Our target is a CBS domain-containing protein from Chloroflexota, possibly just one domain of it, and our binder is a nanobody.

The target reads: MEVLMNYHLTAQEIMQTEIASISGNASVREAVLAMRYNGTRSLLVFLSDDTKTYGIISYTDVVHKVLAEGKDASQVLVRSIATIPAHTILADTTIQYIAQVFREHNIGHAPVLDEKHRVIGVVSMTDLITEGISEPE

The starting nanobody reads: EVQLQASGGGLVQPGGSLRLSCAASGIDLSFNVLSWYRQAPGKQREVVATITVDGNTYYQDSVEGRFTISRDMAKNTVYLQMNSLKPEDTAVYFCNAENIFKFGNNYWGQGTQVTVSS

Predicted structure:
């Protein structure tokens, strides 16, 4: 049958709601273990010295900035490779606009904020594709 | 109740040494990244030294080779040995413990003043 384009769906409707985090002062090795422990490919990054700013670290950051550089993950701090501040998405942002933000900032993951600017989830390129392009029922 | 008790600050001449201590109670440090931060007047608080859960250490460039972070898990205490102190090291020093798996498990000690002046 025909493919359905779900451009009307919002970040809140497609996002992953289980949010795991890591200290920016942890090692990248510890972050990878935390990602595996929590079953996630990204972590919200907190800075103990700046509670209003947060980042995000993903498998892509680890691959590009640690593995591709031949570094030892136990010798690299999360804050040195994470995206800080993280680029954020509002909960009511639709798939098309999320994709435009991802393209503009060259990112694959973003924290999703509610109307009070609290983090309620993380949306990824995988979420956009999986939810934005669906098969007929 | 979780408490981090920092001590060991003081007034010292350039080139001198101090050892800061931070004793923890009410928390098991086993799953915590332990750090020393400092804040000079009018400056943002900055990380100085970190020891990870794996026991690896990291230092701000300006203190590497002069400062040593260590921990004694039997005493539930983290230390900062500061050697070859310089006037620019003058700041309030804070210890921090942060659980790497749990958001919100982030604890700060009270500051201890370090002053390096002639």
């Amino acid at each position: 049958m025909e493919v359905l384009m779900n451009y009307h769906l919002t970040a809140q409707e497609i996002m992953q709601t289980e949010i795991a985090s890591i200290s920016g002062n942890a090692s990248v090795r510890e972050a990878v273990l935390a990602m595996r422990y929590n079953g996630t490919r990204s972590l919200l990054v907190f800075l103990s010295d700046d509670t209003k700013t947060y980042g995000i670290i993903s498998y892509t950051d680890v691959v590009h900035k640690v593995l591709a550089e031949g570094k030892d993950a136990s010798q690299v701090l999360v804050r040195s490779i994470a995206t800080i501040p993280a680029h954020t998405i509002l909960a009511d942002t639709t798939i098309q606009y999320i994709a435009q933000v991802f393209r503009e900032h060259n990112i694959g993951h973003a924290p999703v904020l509610d109307e009070k600017h609290r983090v309620i989830g993380v949306v990824s390129m995988t979420d956009l594709i999986t939810e934005g392009i669906s098969e007929p029922e | 109740e979780v408490q981090l008790q920092a001590s060991g600050g003081g007034l010292v001449q350039p080139g001198g040494s101090l050892r800061l201590s931070c004793a923890a109670s009410g928390i098991d440090l086993s799953f915590n990244v332990l750090s020393w931060y400092r804040q000079a007047p009018g400056k943002q608080r900055e990380v100085v030294a970190t020891i990870t859960v794996d026991g690896n250490t990291y230092y701000q460039d300006s203190v590497e080779g002069r400062f040593t972070i260590s921990r004694d898990m039997a005493k539930n205490t983290v230390y900062l040995q500061m050697n070859s102190l310089k006037p620019e090291d003058t700041a309030v020093y804070f210890c921090n413990a942060e659980n790497i798996f749990k958001f919100g498990n982030n604890y700060w000690g009270q500051g201890t003043q370090v002053t390096v002046s002639s």

The site combines helices, strands and loops, mainly within target residues 21 to 49 and 74 to 79. Numbering runs sequentially along each chain, with no antibody scheme. Every structure and binding outcome here is a computer prediction, not a measurement.

We begin with V to A at position 33, in CDR1, and N to S at position 96, in CDR3. The starting design has no reliable pose, so neither has known contacts. In this mutant, the predicted bond with the target is weaker. It has no reliable pose either, leaving the cause unclear.

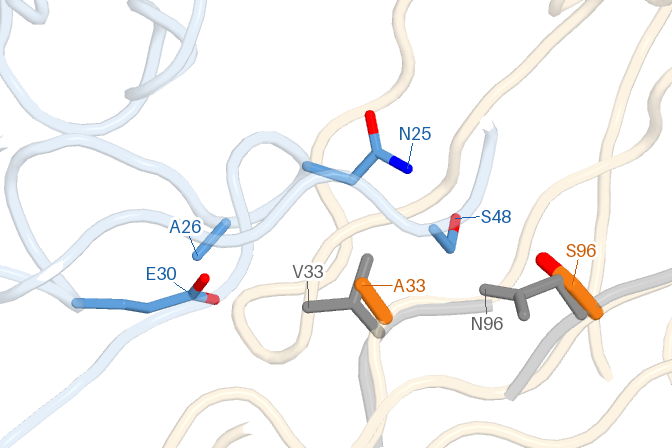
V to A at 33 and N to S at 96 near target N25, A26, E30 and S48, with old side chains gray, new ones orange and target residues blue. Here and below, any dashes link polar atoms that lie close in one sampled model; the discussion ignores those that don't recur across predictions.

Next comes Y to D at position 58, in CDR2, also without known contacts. The mutant's predicted affinity decreases. Again, no dependable pose explains why.

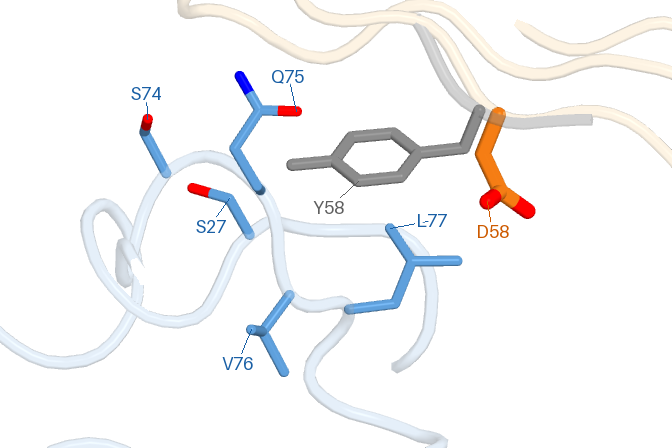
Y to D at 58, with target S27, Q75 and L77.

At the same spot, consider Y to W at position 58. Under this change, predicted affinity goes up sharply, and the mutant becomes the working design. A clear pose emerges, with W58 against target L77. The broad indole probably gives that leucine a better hydrophobic partner.

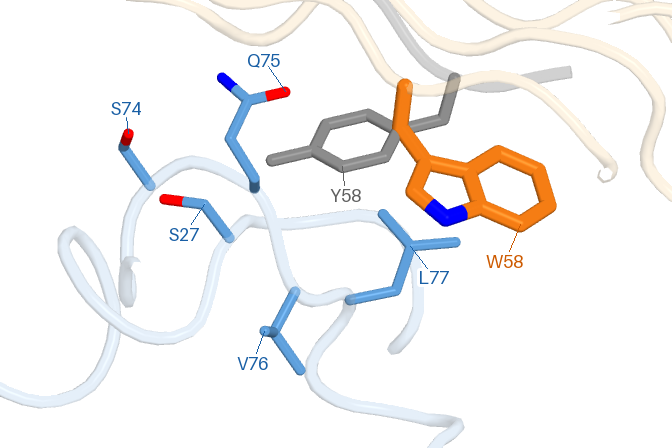
Y to W at 58, with target S27, Q75 and L77.

Now take V to Y at position 33 and N to G at position 96. V33 rests on target N25 and A26, while N96 hydrogen-bonds to target S48. Versus the working design, this mutant is probably the weaker binder. It docks differently, with Y33 on target I22 and A26 and G96 making no lasting contact. Added bulk or the missing bond could be responsible.

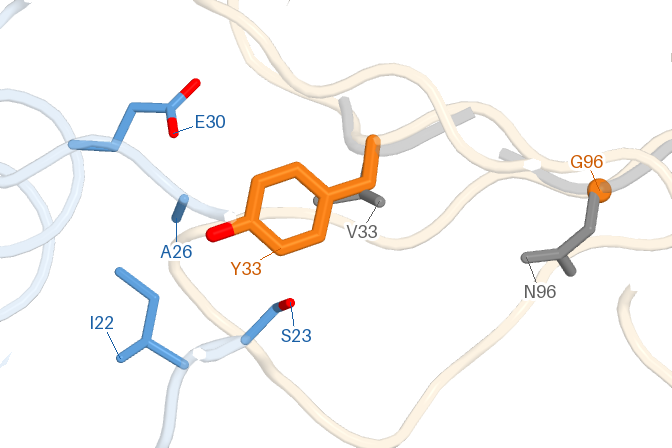
V to Y at 33 and N to G at 96, with the old binder overlaid on the new pose near target I22, A26 and E30.

Then comes N to A at position 96, again replacing the partner of target S48. This makes the modelled interaction much weaker. No reliable pose remains, suggesting that the amide's hydrogen bond helps hold this arrangement.

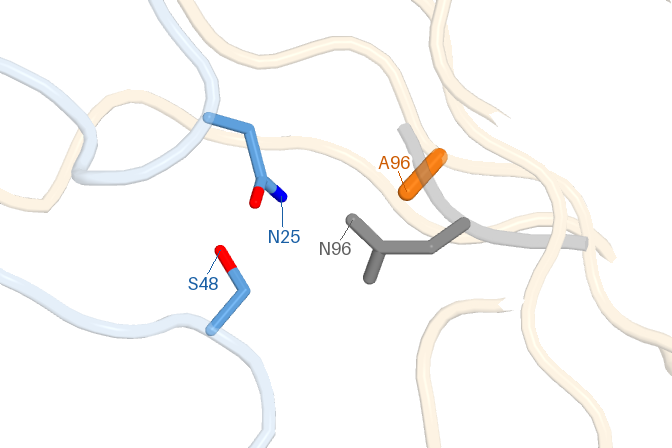
N to A at 96, with target N25 and S48.

Back in CDR2, we have T to V at position 52. T52 lies against target A26 and E30 and hydrogen-bonds to E30. In this mutant, the predicted bond with the target is far weaker, and the pose becomes uncertain. Valine has threonine's shape without its hydroxyl, so that hydrogen bond probably matters.

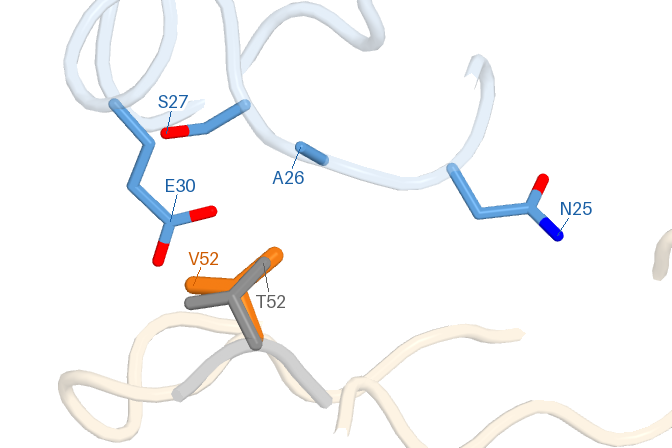
T to V at 52, with target A26 and E30.

We pair T to H at position 52 with E to M at position 98, in CDR3. T52 bonds to target E30, while E98 bonds to target S23 and S48 and touches F46. Predicted affinity decreases steeply. No trustworthy pose survives, and losing either polar anchor might explain it.

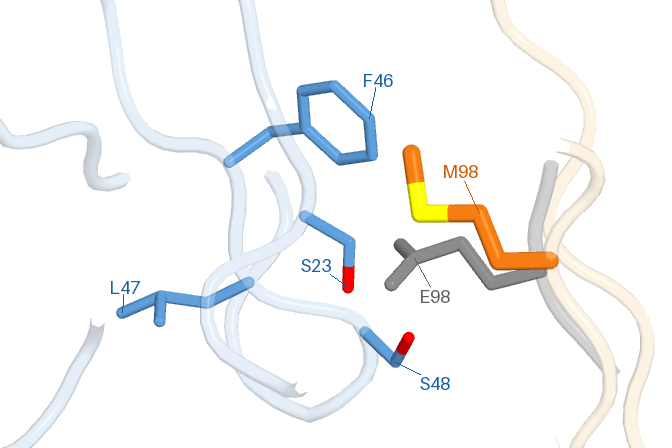
E to M at 98, overlaid on the earlier pose near target S23, F46 and S48.

Consider N to R at position 56, in CDR2, with E to K at position 98. N56 only grazes target S74 and Q75, whereas E98 holds the two serines. Under these changes, predicted affinity goes down a long way, and the pose is unresolved. Lysine cannot accept hydrogen bonds as glutamate does, though the arginine may contribute too.

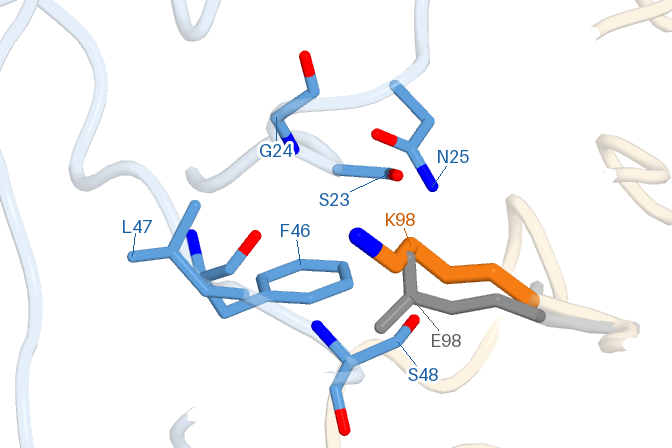
E to K at 98, overlaid on the earlier pose near target S23, F46 and S48.

Next are V to A at position 33 and T to S at position 52, both neighbors of target A26. Against the working design, this mutant is likely the weaker binder. S52 keeps the hydrogen bond to target E30, but both smaller residues leave A26, and binder S35 loses its bond to target N25. Thinner packing may be the cost.

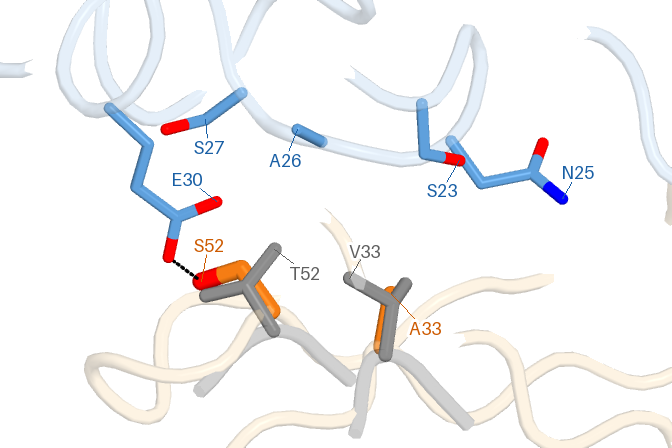
T to S at 52 and V to A at 33, with target N25, A26 and E30.

Now take T to L at position 57, in CDR2, and I to N at position 100, in CDR3. T57 brushes target Q75; I100 covers target I22, A26 and E30 and shares a backbone hydrogen bond with S23. The pair makes the computed interaction weaker. L57 still only brushes Q75, while N100 keeps the backbone bond but loses the packing, which plausibly needs a hydrophobic side chain.

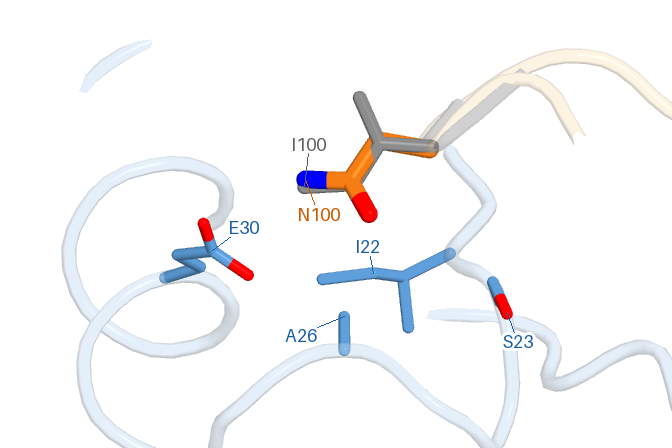
I to N at 100, with target I22, S23, A26 and E30.

We turn to T to S at position 52 with F to Y at position 101, in CDR3. T52 bonds to target E30; F101 sits on target I22 and A34, its backbone bonded to S21. Here the predicted bond with the target is stronger, and we carry both changes forward. Those contacts persist, and the binder's Y37 gains a hydrogen bond to target S48. That may help, but neither change can claim the credit alone.

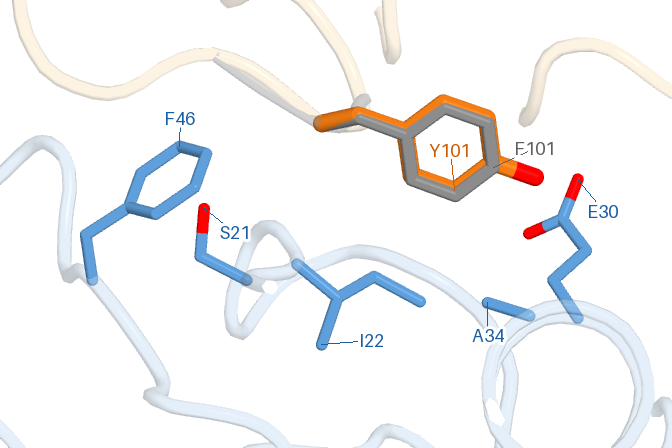
F to Y at 101, with target S21, I22 and A34.

Then comes Y to P at position 101, replacing the ring on target I22 and A34. Predicted affinity decreases greatly. P101 keeps the bond to target S21 but loses that packing, and binder I100 loses its backbone bond to target S23. Proline probably both covers too little and distorts the loop.

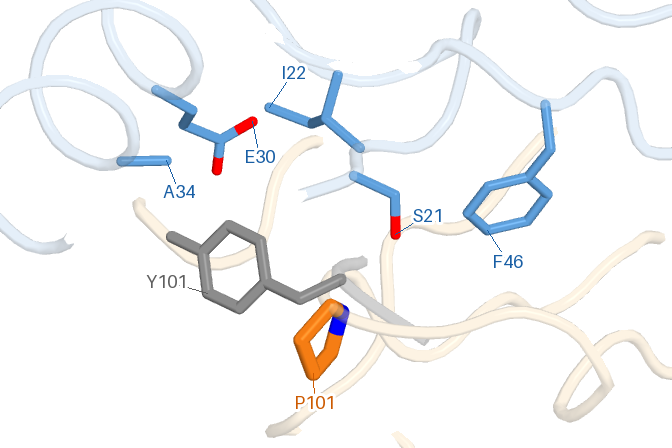
Y to P at 101, with target S21, I22 and A34.

Consider N to A at position 56 and W to D at position 58. N56 skims target S74 and Q75, and W58 leans on target L77. Under this pair, predicted affinity drops heavily. A56 meets Q75 and D58 still reaches L77, but binder S35 and Y37 lose their bonds to target N25. A small, charged aspartate is presumably a poor partner for leucine.

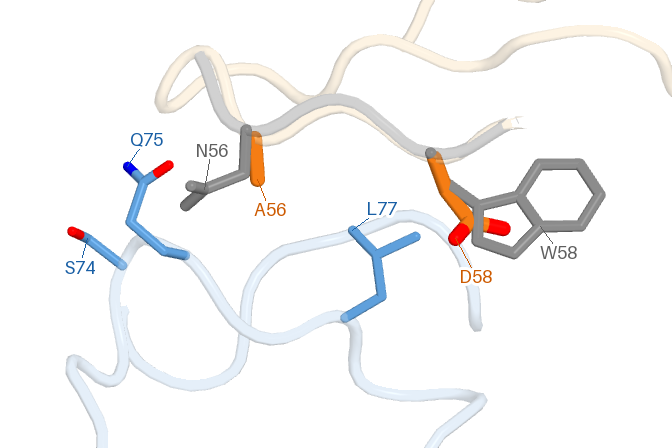
N to A at 56 and W to D at 58, with the old binder overlaid on the new pose near target S74, Q75 and L77.

In CDR3, we have F to L at position 103, where the ring lies against target F46 and Y54. Versus the working design, this mutant is probably the weaker binder. Leucine touches both, but the binder's Y37 loses hydrogen bonds to target S48 and R79. An aromatic ring may fit these aromatic neighbors better.

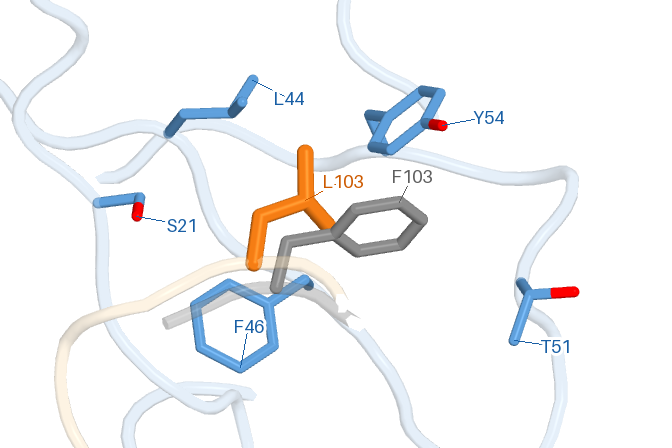
F to L at 103, with target F46 and Y54.

Now take V to G at position 53, in CDR2, and N to A at position 56. V53 bonds through its backbone to target E30, and N56 grazes target S74 and Q75. Together the changes make the predicted interaction stronger, giving a new working design. G53 keeps the backbone bond, and A56 makes only light contacts. The pose shifts: binder V47 meets target S48 and D49, and binder T50 bonds to target N25 in place of binder S35 and Y37. Smaller side chains may let CDR2 settle differently.

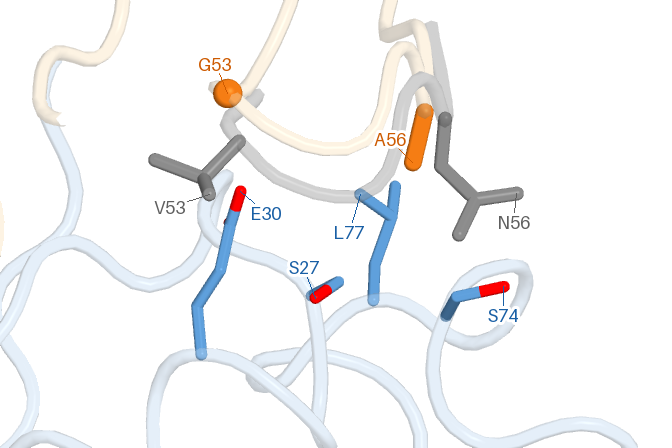
N to A at 56 and V to G at 53, with the old binder overlaid on the new pose near target S27, E30, S74 and L77.

Next are G to Y at position 53 and Y to E at position 101. G53 bonds to target E30; Y101 now rests on target L33, A34 and Y37, with a backbone bond to N38. In this mutant, the modelled bond with the target is much weaker. The pose moves, Y53 scarcely reaches E30, and E101 has no stable contact. Bulk at 53 and charge at 101 could each hurt.

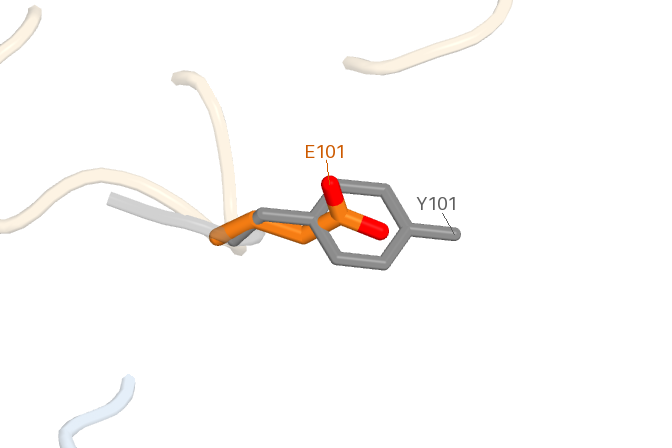
Y to E at 101, with the old binder overlaid on the new pose and no target residue close enough to draw.

We pair I to L at position 100 with Y to W at position 101. I100 now touches target E30, and Y101 spans target L33, A34 and Y37. Predicted affinity decreases. L100 keeps its contact, but W101 loses L33 and the backbone bond to target N38, so the larger ring may fit less well.

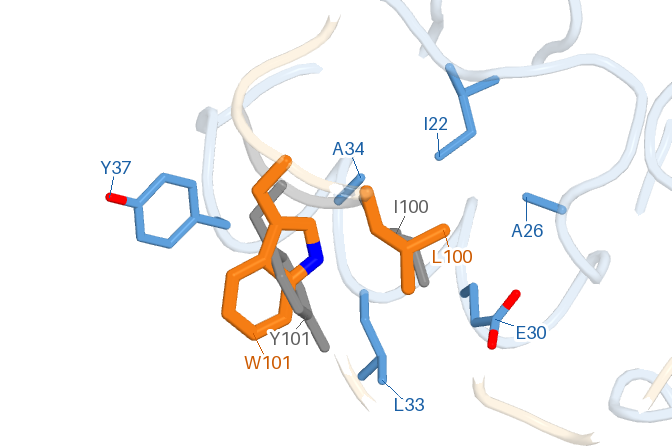
Y to W at 101 and I to L at 100, with target E30, L33, A34 and Y37.

The best design therefore carries S52, G53, A56, W58 and Y101. It has a confident modelled interface and is predicted to bind far better than the start.

Its sequence is: EVQLQASGGGLVQPGGSLRLSCAASGIDLSFNVLSWYRQAPGKQREVVATISGDGATWYQDSVEGRFTISRDMAKNTVYLQMNSLKPEDTAVYFCNAENIYKFGNNYWGQGTQVTVSS

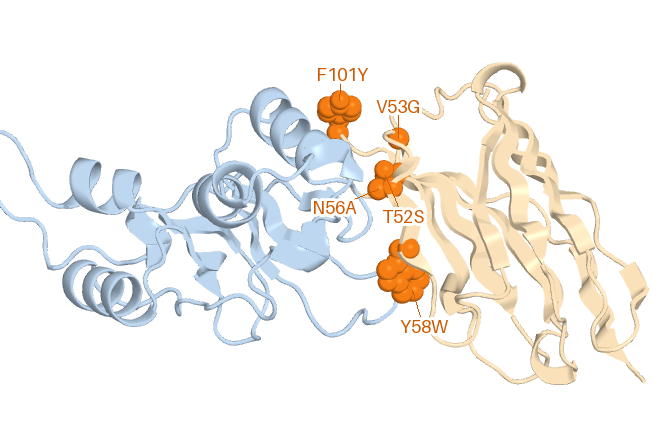
The final complex, with the target pale blue, the binder pale orange and the changed side chains as orange spheres.

So what does this target want? The predictions favor three aromatic anchors on the binder: tryptophan at 58 against target N25, D49, L77 and R79; tyrosine at 101 on the helix bearing target L33, A34 and Y37; and phenylalanine at 103 by target F46. They favor a compact CDR2, with a small hydroxyl side chain at 52 and the backbone at 53 bonding to target E30, while binder D54 forms a salt bridge with target R29. Binder V33 and I100 add hydrophobic packing.

The predictions disfavor aspartate at 58, proline at 101 and losing the hydroxyl at 52 and, less certainly because they come paired, bulk at 53 and charge at 101. They also favor keeping binder N96 and E98, although those residues' contacts belong to the earlier pose.